# A nanobody on the helical face of the ATP synthase epsilon chain

The surface this binder covers is mostly helical, with a hydrophobic patch of proline, valine and isoleucine side chains bordered by glutamines. It lies in the C-terminal part of the target, the epsilon chain of chloroplast ATP synthase. The binder is a nanobody (VHH) of 119 residues.

Target sequence: MTFNLCVLTPNRIVWDSEVKEIILSTNSGQIGVLQNHAPIATALDIGILRIRLKDRWLTMALMGGFARIGNNEITILVTDAESASDINPQEAQQTLQIAEANLNKAEGKRETIEANLSLRRAKTRVEAIVETIKRIS

Starting nanobody: EVQLVESGGGVVQPGGSLRLSCAASGSILSIAIMAWYRQAPGKQRELVALIMGGEPIYSADSVKGRFTISRVNAKDTVYLQMNSLRPEDTALYYCYMIRYREGDKAEYWGQGTLVTVSS

Computed backbone of the complex, before any changes:
């Protein structure tokens, strides 16, 4: 059986359809969600969303936000989201290298915090690609 | 059309080394993800190592420090250097590639090359 998943950013709907299962990364760990899951509202850190359709999994990189689960529906509202299949590997690698360099050059508390955030985002995009490939069988 | 051809498999004693090669026929100007998978008898296929744009990005925990993936961009060839081989590394090793072109993604598999590690 399925439930509705909606993934939104401020400027678009990224996903809006029925799914069989999701695995959601929260600040306190991963939550697996099947149909009729008990209600939850939780903050989301930068991390991976995994979506199970019939026989396959899809992976998205989420850049932090909020999830509400209940009434056989899941709404995920994030600052940005990318499906792993839409991430250009070359660009993701270049962005990661730039983020690493910027962290090495960062001076002061504010710049270091911003550089670490950018690095976490860049790593998550690469991780989404790797997780997708790990599931190929 | 892209074809992947693996070579370099064989029989080797524990502690030995092998170098697997995967040659891609055709032009691969779009950046591809290239990888080695393996499948041991009675087990599911697993990702062994992955390289993106010349940068090794992933190695399975079971092979870290022993296996090294690398790529020669000029010839679109990927290698898997396997050192300190163990009997549990015995498997059919597959080359895998994803090619990206203007919104399209195409996946390619090689036929596999057998690696047997036994005394």
């Amino acid at each position: 059986m399925t439930f509705n998943l909606c993934v939104l950013t401020p400027n678009r709907i990224v996903w809006d359809s029925e799914v069989k299962e999701i695995i959601l990364s929260t600040n306190s760990g991963q939550i697996g969600v099947l149909q009729n899951h008990a209600p939850i509202a939780t903050a989301l850190d930068i991390g991976i969303l995994r979506i199970r359709l019939k026989d396959r999994w899809l992976t998205m990189a989420l850049m932090g936000g909020f999830a509400r689960i209940g009434n056989n529906e899941i709404t995920i509202l994030v600052t940005d989201a990318e499906s792993a299949s839409d991430i250009n590997p070359q660009e993701a690698q270049q962005t990661l290298q730039i983020a690493e360099a910027n962290l090495n050059k960062a001076e002061g508390k504010r710049e270091t915090i911003e550089a670490n955030l950018s690095l976490r985002r860049a790593k998550t995009r690469v991780e989404a690609i790797v997780e997708t490939i790990k599931r190929i069988s | 059309e892209v074809q992947l051809v693996e070579s370099g498999g064989g029989v080797v004693q524990p502690g030995g080394s092998l170098r697997l090669s995967c040659a891609a026929s055709g032009s691969i100007l779009s950046i591809a993800i290239m990888a080695w998978y393996r499948q041991a008898p009675g087990k599911q296929r697993e990702l062994v190592a992955l390289i993106m744009g010349g940068e090794p990005i992933y190695s399975a925990d079971s092979v870290k420090g022993r296996f090294t993936i690398s790529r020669v961009n000029a010839k679109d060839t990927v290698y898997l250097q396997m050192n300190s081989l163990r009997p549990e590394d015995t498997a059919l090793y597959y080359c895998y590639m994803i090619r990206y072109r203007e919104g399209d993604k195409a996946e390619y598999w090689g036929q596999g090359t057998l690696v047997t590690v036994s005394s």

Numbering runs sequentially along each chain and follows no antibody scheme. All structures here are computer predictions, and every outcome is calculated from the modelled interface rather than measured.

At the start, binder residues I33, L47, L50 and I98 gather around target I133, whose backbone accepts a hydrogen bond from binder Y37. Target P89 is covered by binder I33, M52 and Y100, and target I136 by binder Y37, Y96 and W109. Each mutant is made from, and compared with, the working design, meaning the best sequence so far.

## The binding loops around target P89 and I133

The first mutant, I31M+I33V+G53Q+Y58L, ranks lower than the starting design. Originally, binder I31 rests on target Q90, I33 bridges target P89 and I133, and Y58 lies against target V130 and K134, while G53 has no stable partner. The mutant cannot be placed reliably on the target. Smaller side chains at 33 and 58 may leave gaps, but the four effects cannot be separated.

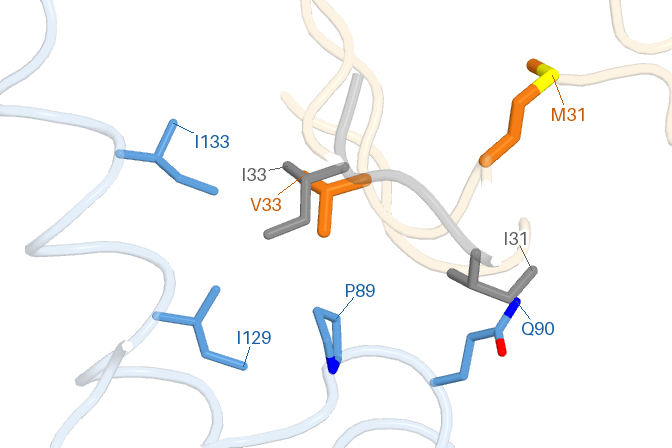
Binder substitutions I33V and I31M beside target P89, Q90, I129 and I133, with old side chains in gray, new ones in orange and target residues in blue. Here and below, any dashes link polar atoms that lie close in one sampled model; the discussion ignores those that don't recur across predictions.

For G53H+E55S+Y100K+E107V, the predicted effect is negative. It replaces binder E55, which lies against target Q93, Y100, which covers target P89, and E107, which grazes target I136. The new arrangement is uncertain. Trading an aromatic ring for a charged lysine beside proline is one plausible cost among several.

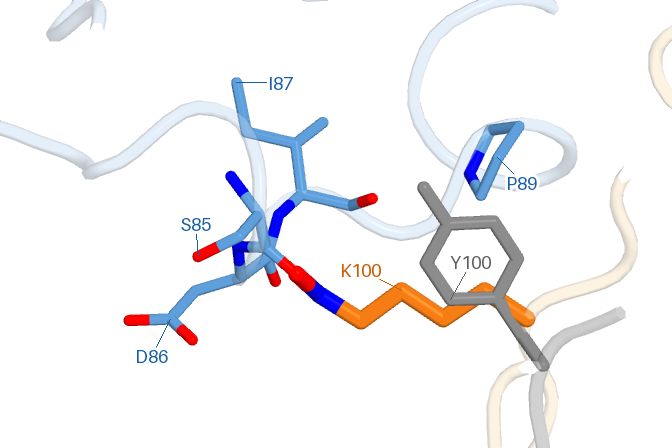
Y100K with target S85, D86, I87 and P89.

L50W ranks far lower. Binder L50 belongs to the cluster around target I133, and with tryptophan there the model finds no convincing binding position. Both side chains are hydrophobic, so size is the likely problem: an indole may not fit in a space shared with several neighbours.

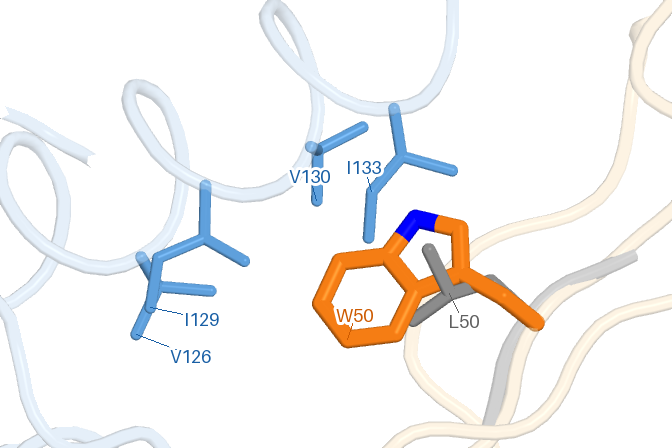
L50W laid onto the earlier design's pose, with target V126, I129, V130 and I133.

With Y100L, the nanobody is less likely to bind, by the model. The tyrosine sits against target P89, whereas the leucine's contacts cannot be assigned. Aromatic faces stack well on proline rings, and a branched aliphatic side chain probably replaces that interaction poorly.

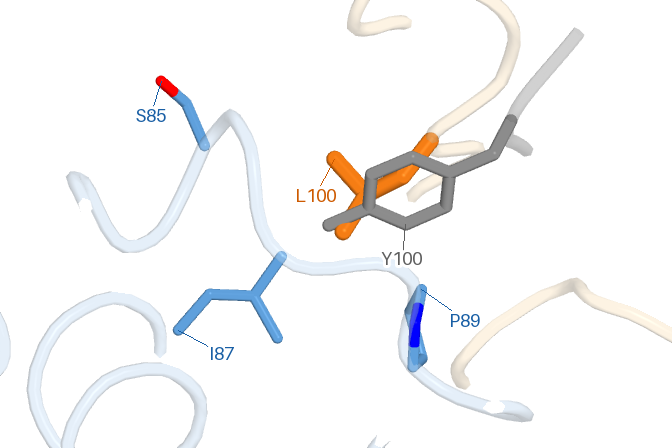
Y100L beside target S85, I87 and P89.

## CDR2 along the target helices

G53H on its own has a negative predicted effect. Binder G53 lies near target Q90 and Q93 without holding either, and the histidine mutant has no well-defined placement. A rigid ring may crowd this spot or disturb the turn of the loop.

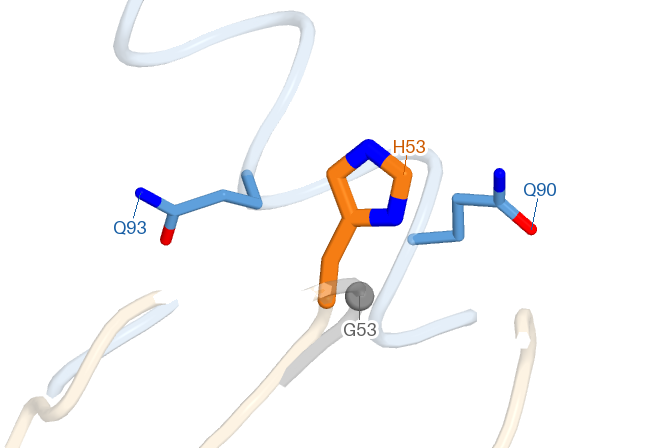
G53H with target Q90 and Q93.

Y58V also ranks lower. Binder Y58 spans target V130 and K134, a suitable job for a broad ring, since lysine offers a long hydrocarbon stem as well as a charge. The mutant's geometry is unresolved, but valine is presumably too short to cover both.

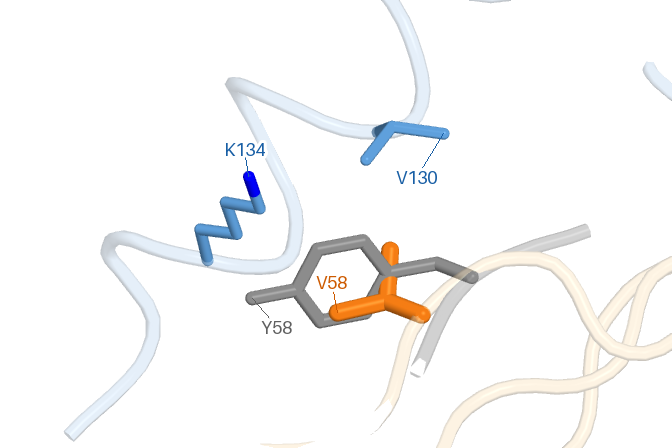
Y58V with target V130 and K134.

By the model, G53W makes binding less likely. The glycine has no lasting contact to lose, and no dependable structure shows what tryptophan does instead. Together with G53H, the result suggests that bulky rings suit this polar edge poorly.

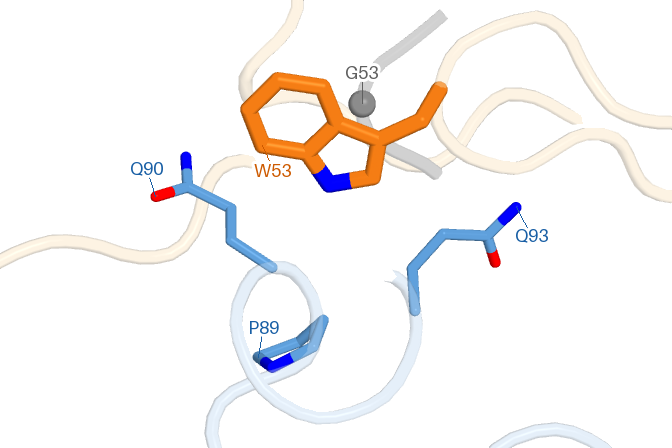
G53W near target P89, Q90 and Q93.

## The CDR1 and CDR3 edges

L29A ranks higher and becomes the working design. Binder L29 makes no consistent target contact, and alanine only brushes target Q90. The larger change is nearby: binder A32 now settles against target P89 and Q90, while binder I31 gives up its packing against Q90. The smaller side chain probably lets CDR1 sit differently, showing how a residue can matter through its neighbours.

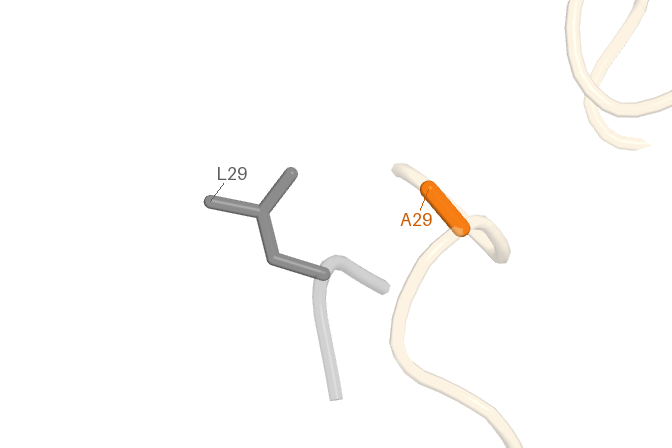
L29A, with the old binder laid onto the new pose and no target residue close enough to be drawn.

Y100L, now combined with A29, ranks far lower. Once more the tyrosine's contact with target P89 gives way to a complex that cannot be modelled with confidence. The same substitution has a cost in two backgrounds, which strengthens the case for tyrosine here.

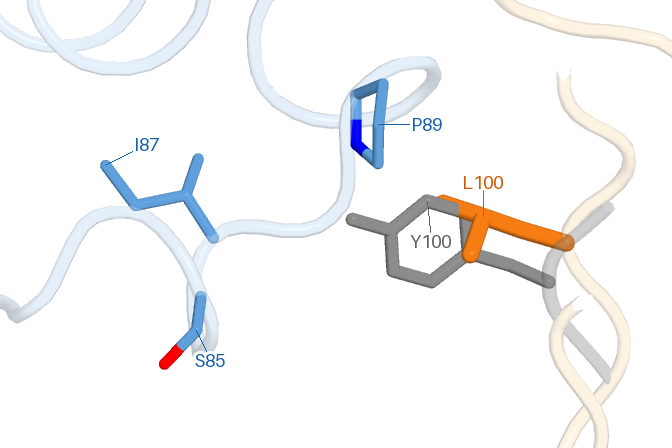
Y100L in the A29 background, with target S85, I87 and P89.

The predicted effect of K105E is negative. Both lysine and glutamate make only glancing contact with target S85, so the contacts do not explain the result. Repulsion from the neighbouring target D86 is one possibility.

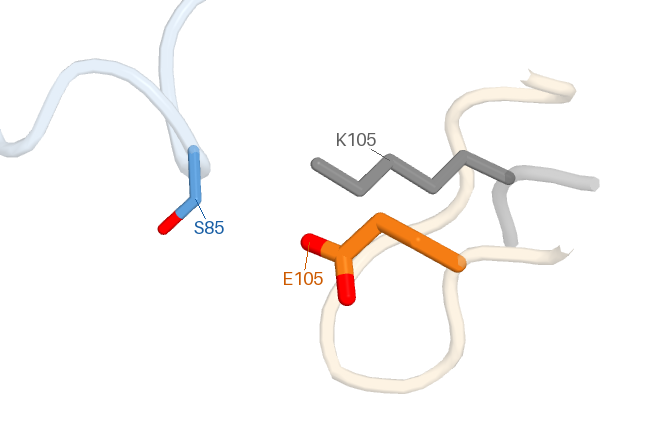
K105E next to target S85.

## The hydrophobic centre

M52I is more likely to bind, by the model, and is carried forward. In the working design, binder M52 touches target P89 and I129. Isoleucine keeps P89 and meets target Q93 in place of I129, while binder I57 loses contact with target V130. A stiffer, branched side chain may fit this site better than flexible methionine, even without enlarging the interface.

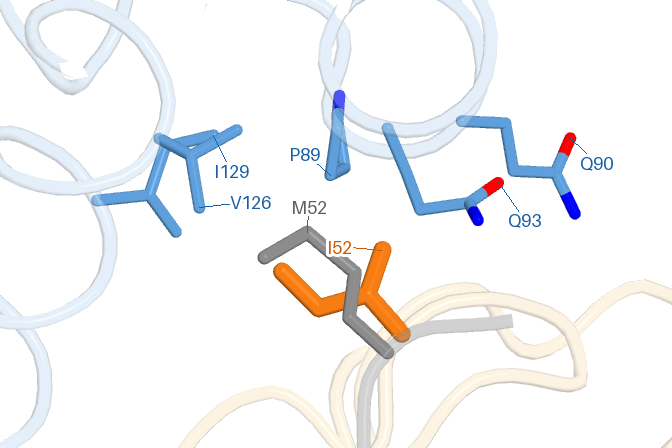
M52I among target P89, Q90, Q93, V126 and I129.

I98L has a positive predicted effect and joins L29A and M52I in the working design. By this stage binder I98 only skims target I133, and leucine has no regular target contact at all. Binder Y100, however, gains packing against target N88. The benefit may therefore be indirect, through the way CDR3 presents its tyrosine.

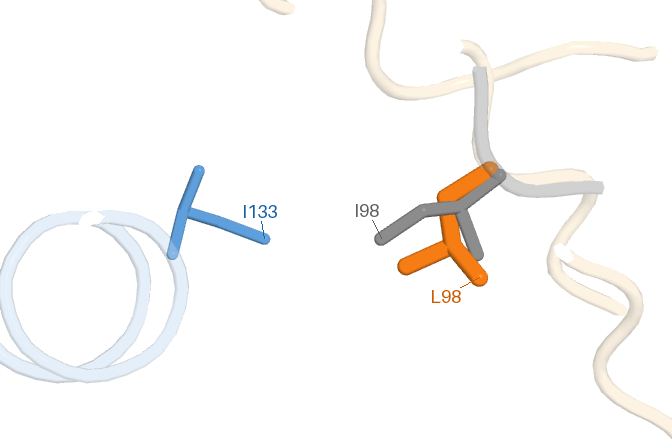
I98L with target I133.

## Across the site, from target S85 to I136

A32L+Y96V+Y100N+K105T ranks far lower. Binder L32 keeps target Q90 but loses P89. The other new side chains all disengage: position 96 from target I136, 100 from target N88 and P89, and 105 from the backbone of target S85, to which the working design's lysine donates a hydrogen bond. Binder W109 also leaves I136. Binder L98 picks up target I133 and I136, apparently too little to offset such widespread losses.

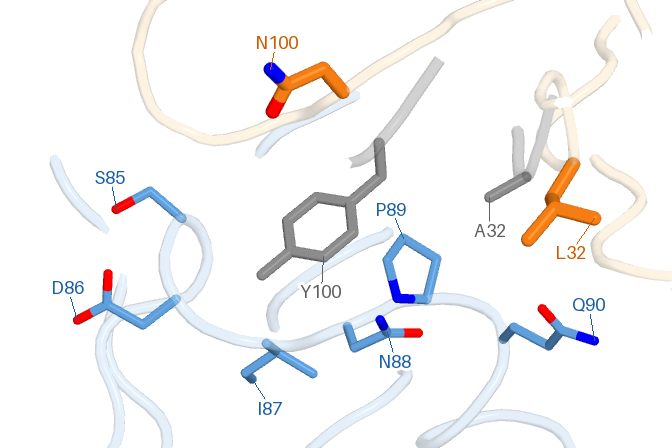
Y100N and A32L with target S85, D86, I87, N88, P89 and Q90.

For A32M+G53T+K105H+E107F, the predicted effect is strongly negative. Beforehand, binder A32 fits against target P89 and Q90, and K105 bonds to the target S85 backbone. Binder G53 and E107 lightly touch target Q90 and I136, respectively. The mutant yields no trustworthy pose. Methionine may be too large at 32, or histidine too short at 105, but neither is tested alone.

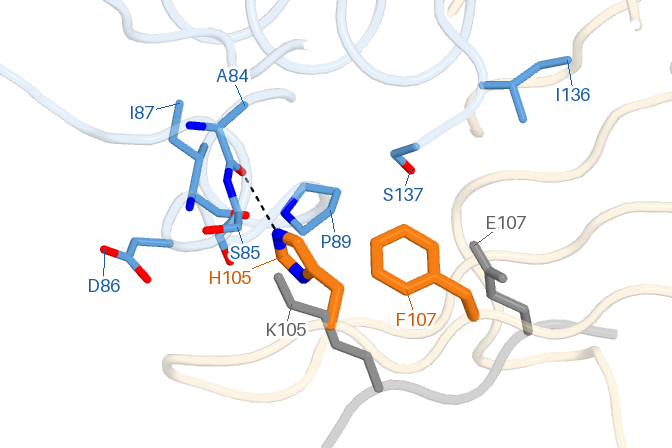
K105H and E107F with target A84 to I87, P89, I136 and S137.

I28L+G53N+K105R+E107D ranks higher, and all four substitutions are kept. Where glycine merely grazed target Q90, binder N53 lies against Q90 and Q93, forming hydrogen bonds to the Q90 backbone and to Q93. A compact amide plausibly suits these glutamines better than the rings tried earlier. Binder R105 retains the hydrogen bond to the target S85 backbone and adds packing there. Position 28 still has no steady target contact, and D107 drops a faint one with target I136. The new contacts point to N53 and R105, but the gain belongs to the set.

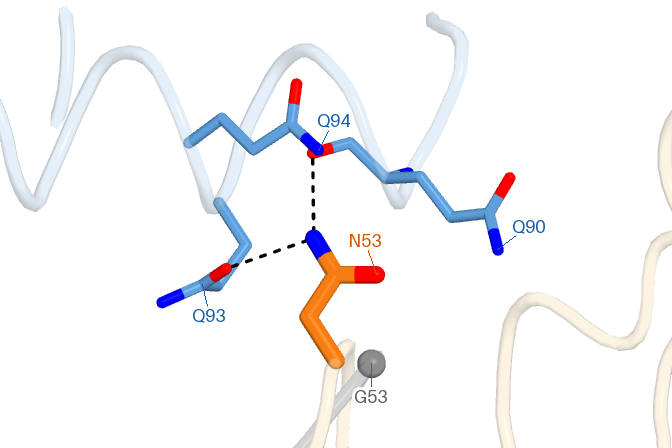
G53N with target Q90, Q93 and Q94.

By the model, I31L+I33V+Y58A+Y96D is far less likely to bind. Binder position 31 loses its backbone hydrogen bond to target Q90. V33 holds target P89 but not I133, A58 holds target V130 but not K134, and D96 abandons the tyrosine's contacts with target I133 and I136. The nanobody also shifts: its L98 reaches target I133, its A32 leaves target P89, and its Y100 meets target I129 while losing N88 and a hydrogen bond to the D86 backbone. Shrinking hydrophobic side chains while placing a carboxylate beside isoleucines probably undermines the central patch.

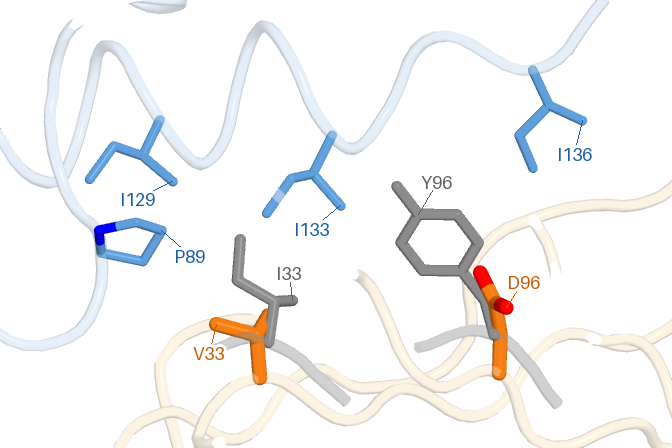
I33V and Y96D with target P89, I129, I133 and I136.

## The whole interface

The best design overall is I28L+L29A+M52I+G53N+I98L+K105R+E107D. It ranks far higher than the start, and its interface is predicted with confidence.

Final nanobody: EVQLVESGGGVVQPGGSLRLSCAASGSLASIAIMAWYRQAPGKQRELVALIINGEPIYSADSVKGRFTISRVNAKDTVYLQMNSLRPEDTALYYCYMLRYREGDRADYWGQGTLVTVSS

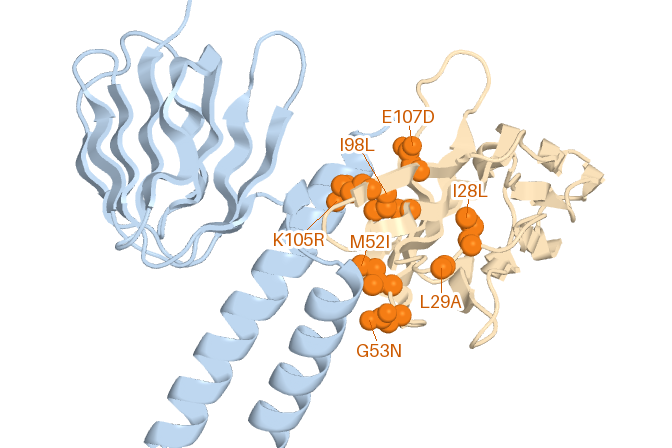
The final complex, with the target in pale blue, the binder in pale orange and side chains that differ from the start as orange spheres.

The predictions favor a closely fitted hydrophobic cover over target P89, I133 and I136. On the binder, that means medium aliphatic side chains at 33, 47, 50 and 52, with isoleucine preferred to methionine at 52. Aromatics surround them: Y100 on target P89, Y58 across target V130 and K134, Y96 and W109 on target I136, and Y37 bonding to the target I133 backbone.

At the rim, the favored design has a small A32 against target P89 and Q90, N53 and E55 facing the target's glutamines, and a long, positively charged side chain at 105 reaching the target S85 backbone. Alanine at binder position 29 and leucine at 98 appear to help indirectly.

The predictions argue against tryptophan at binder position 50, bulky rings at 53, smaller aliphatic replacements for the tyrosines at 58 and 100, and glutamate at 105. Enlarging A32, shortening I33 and replacing Y96 also look unfavorable, though that evidence comes only from combined substitutions.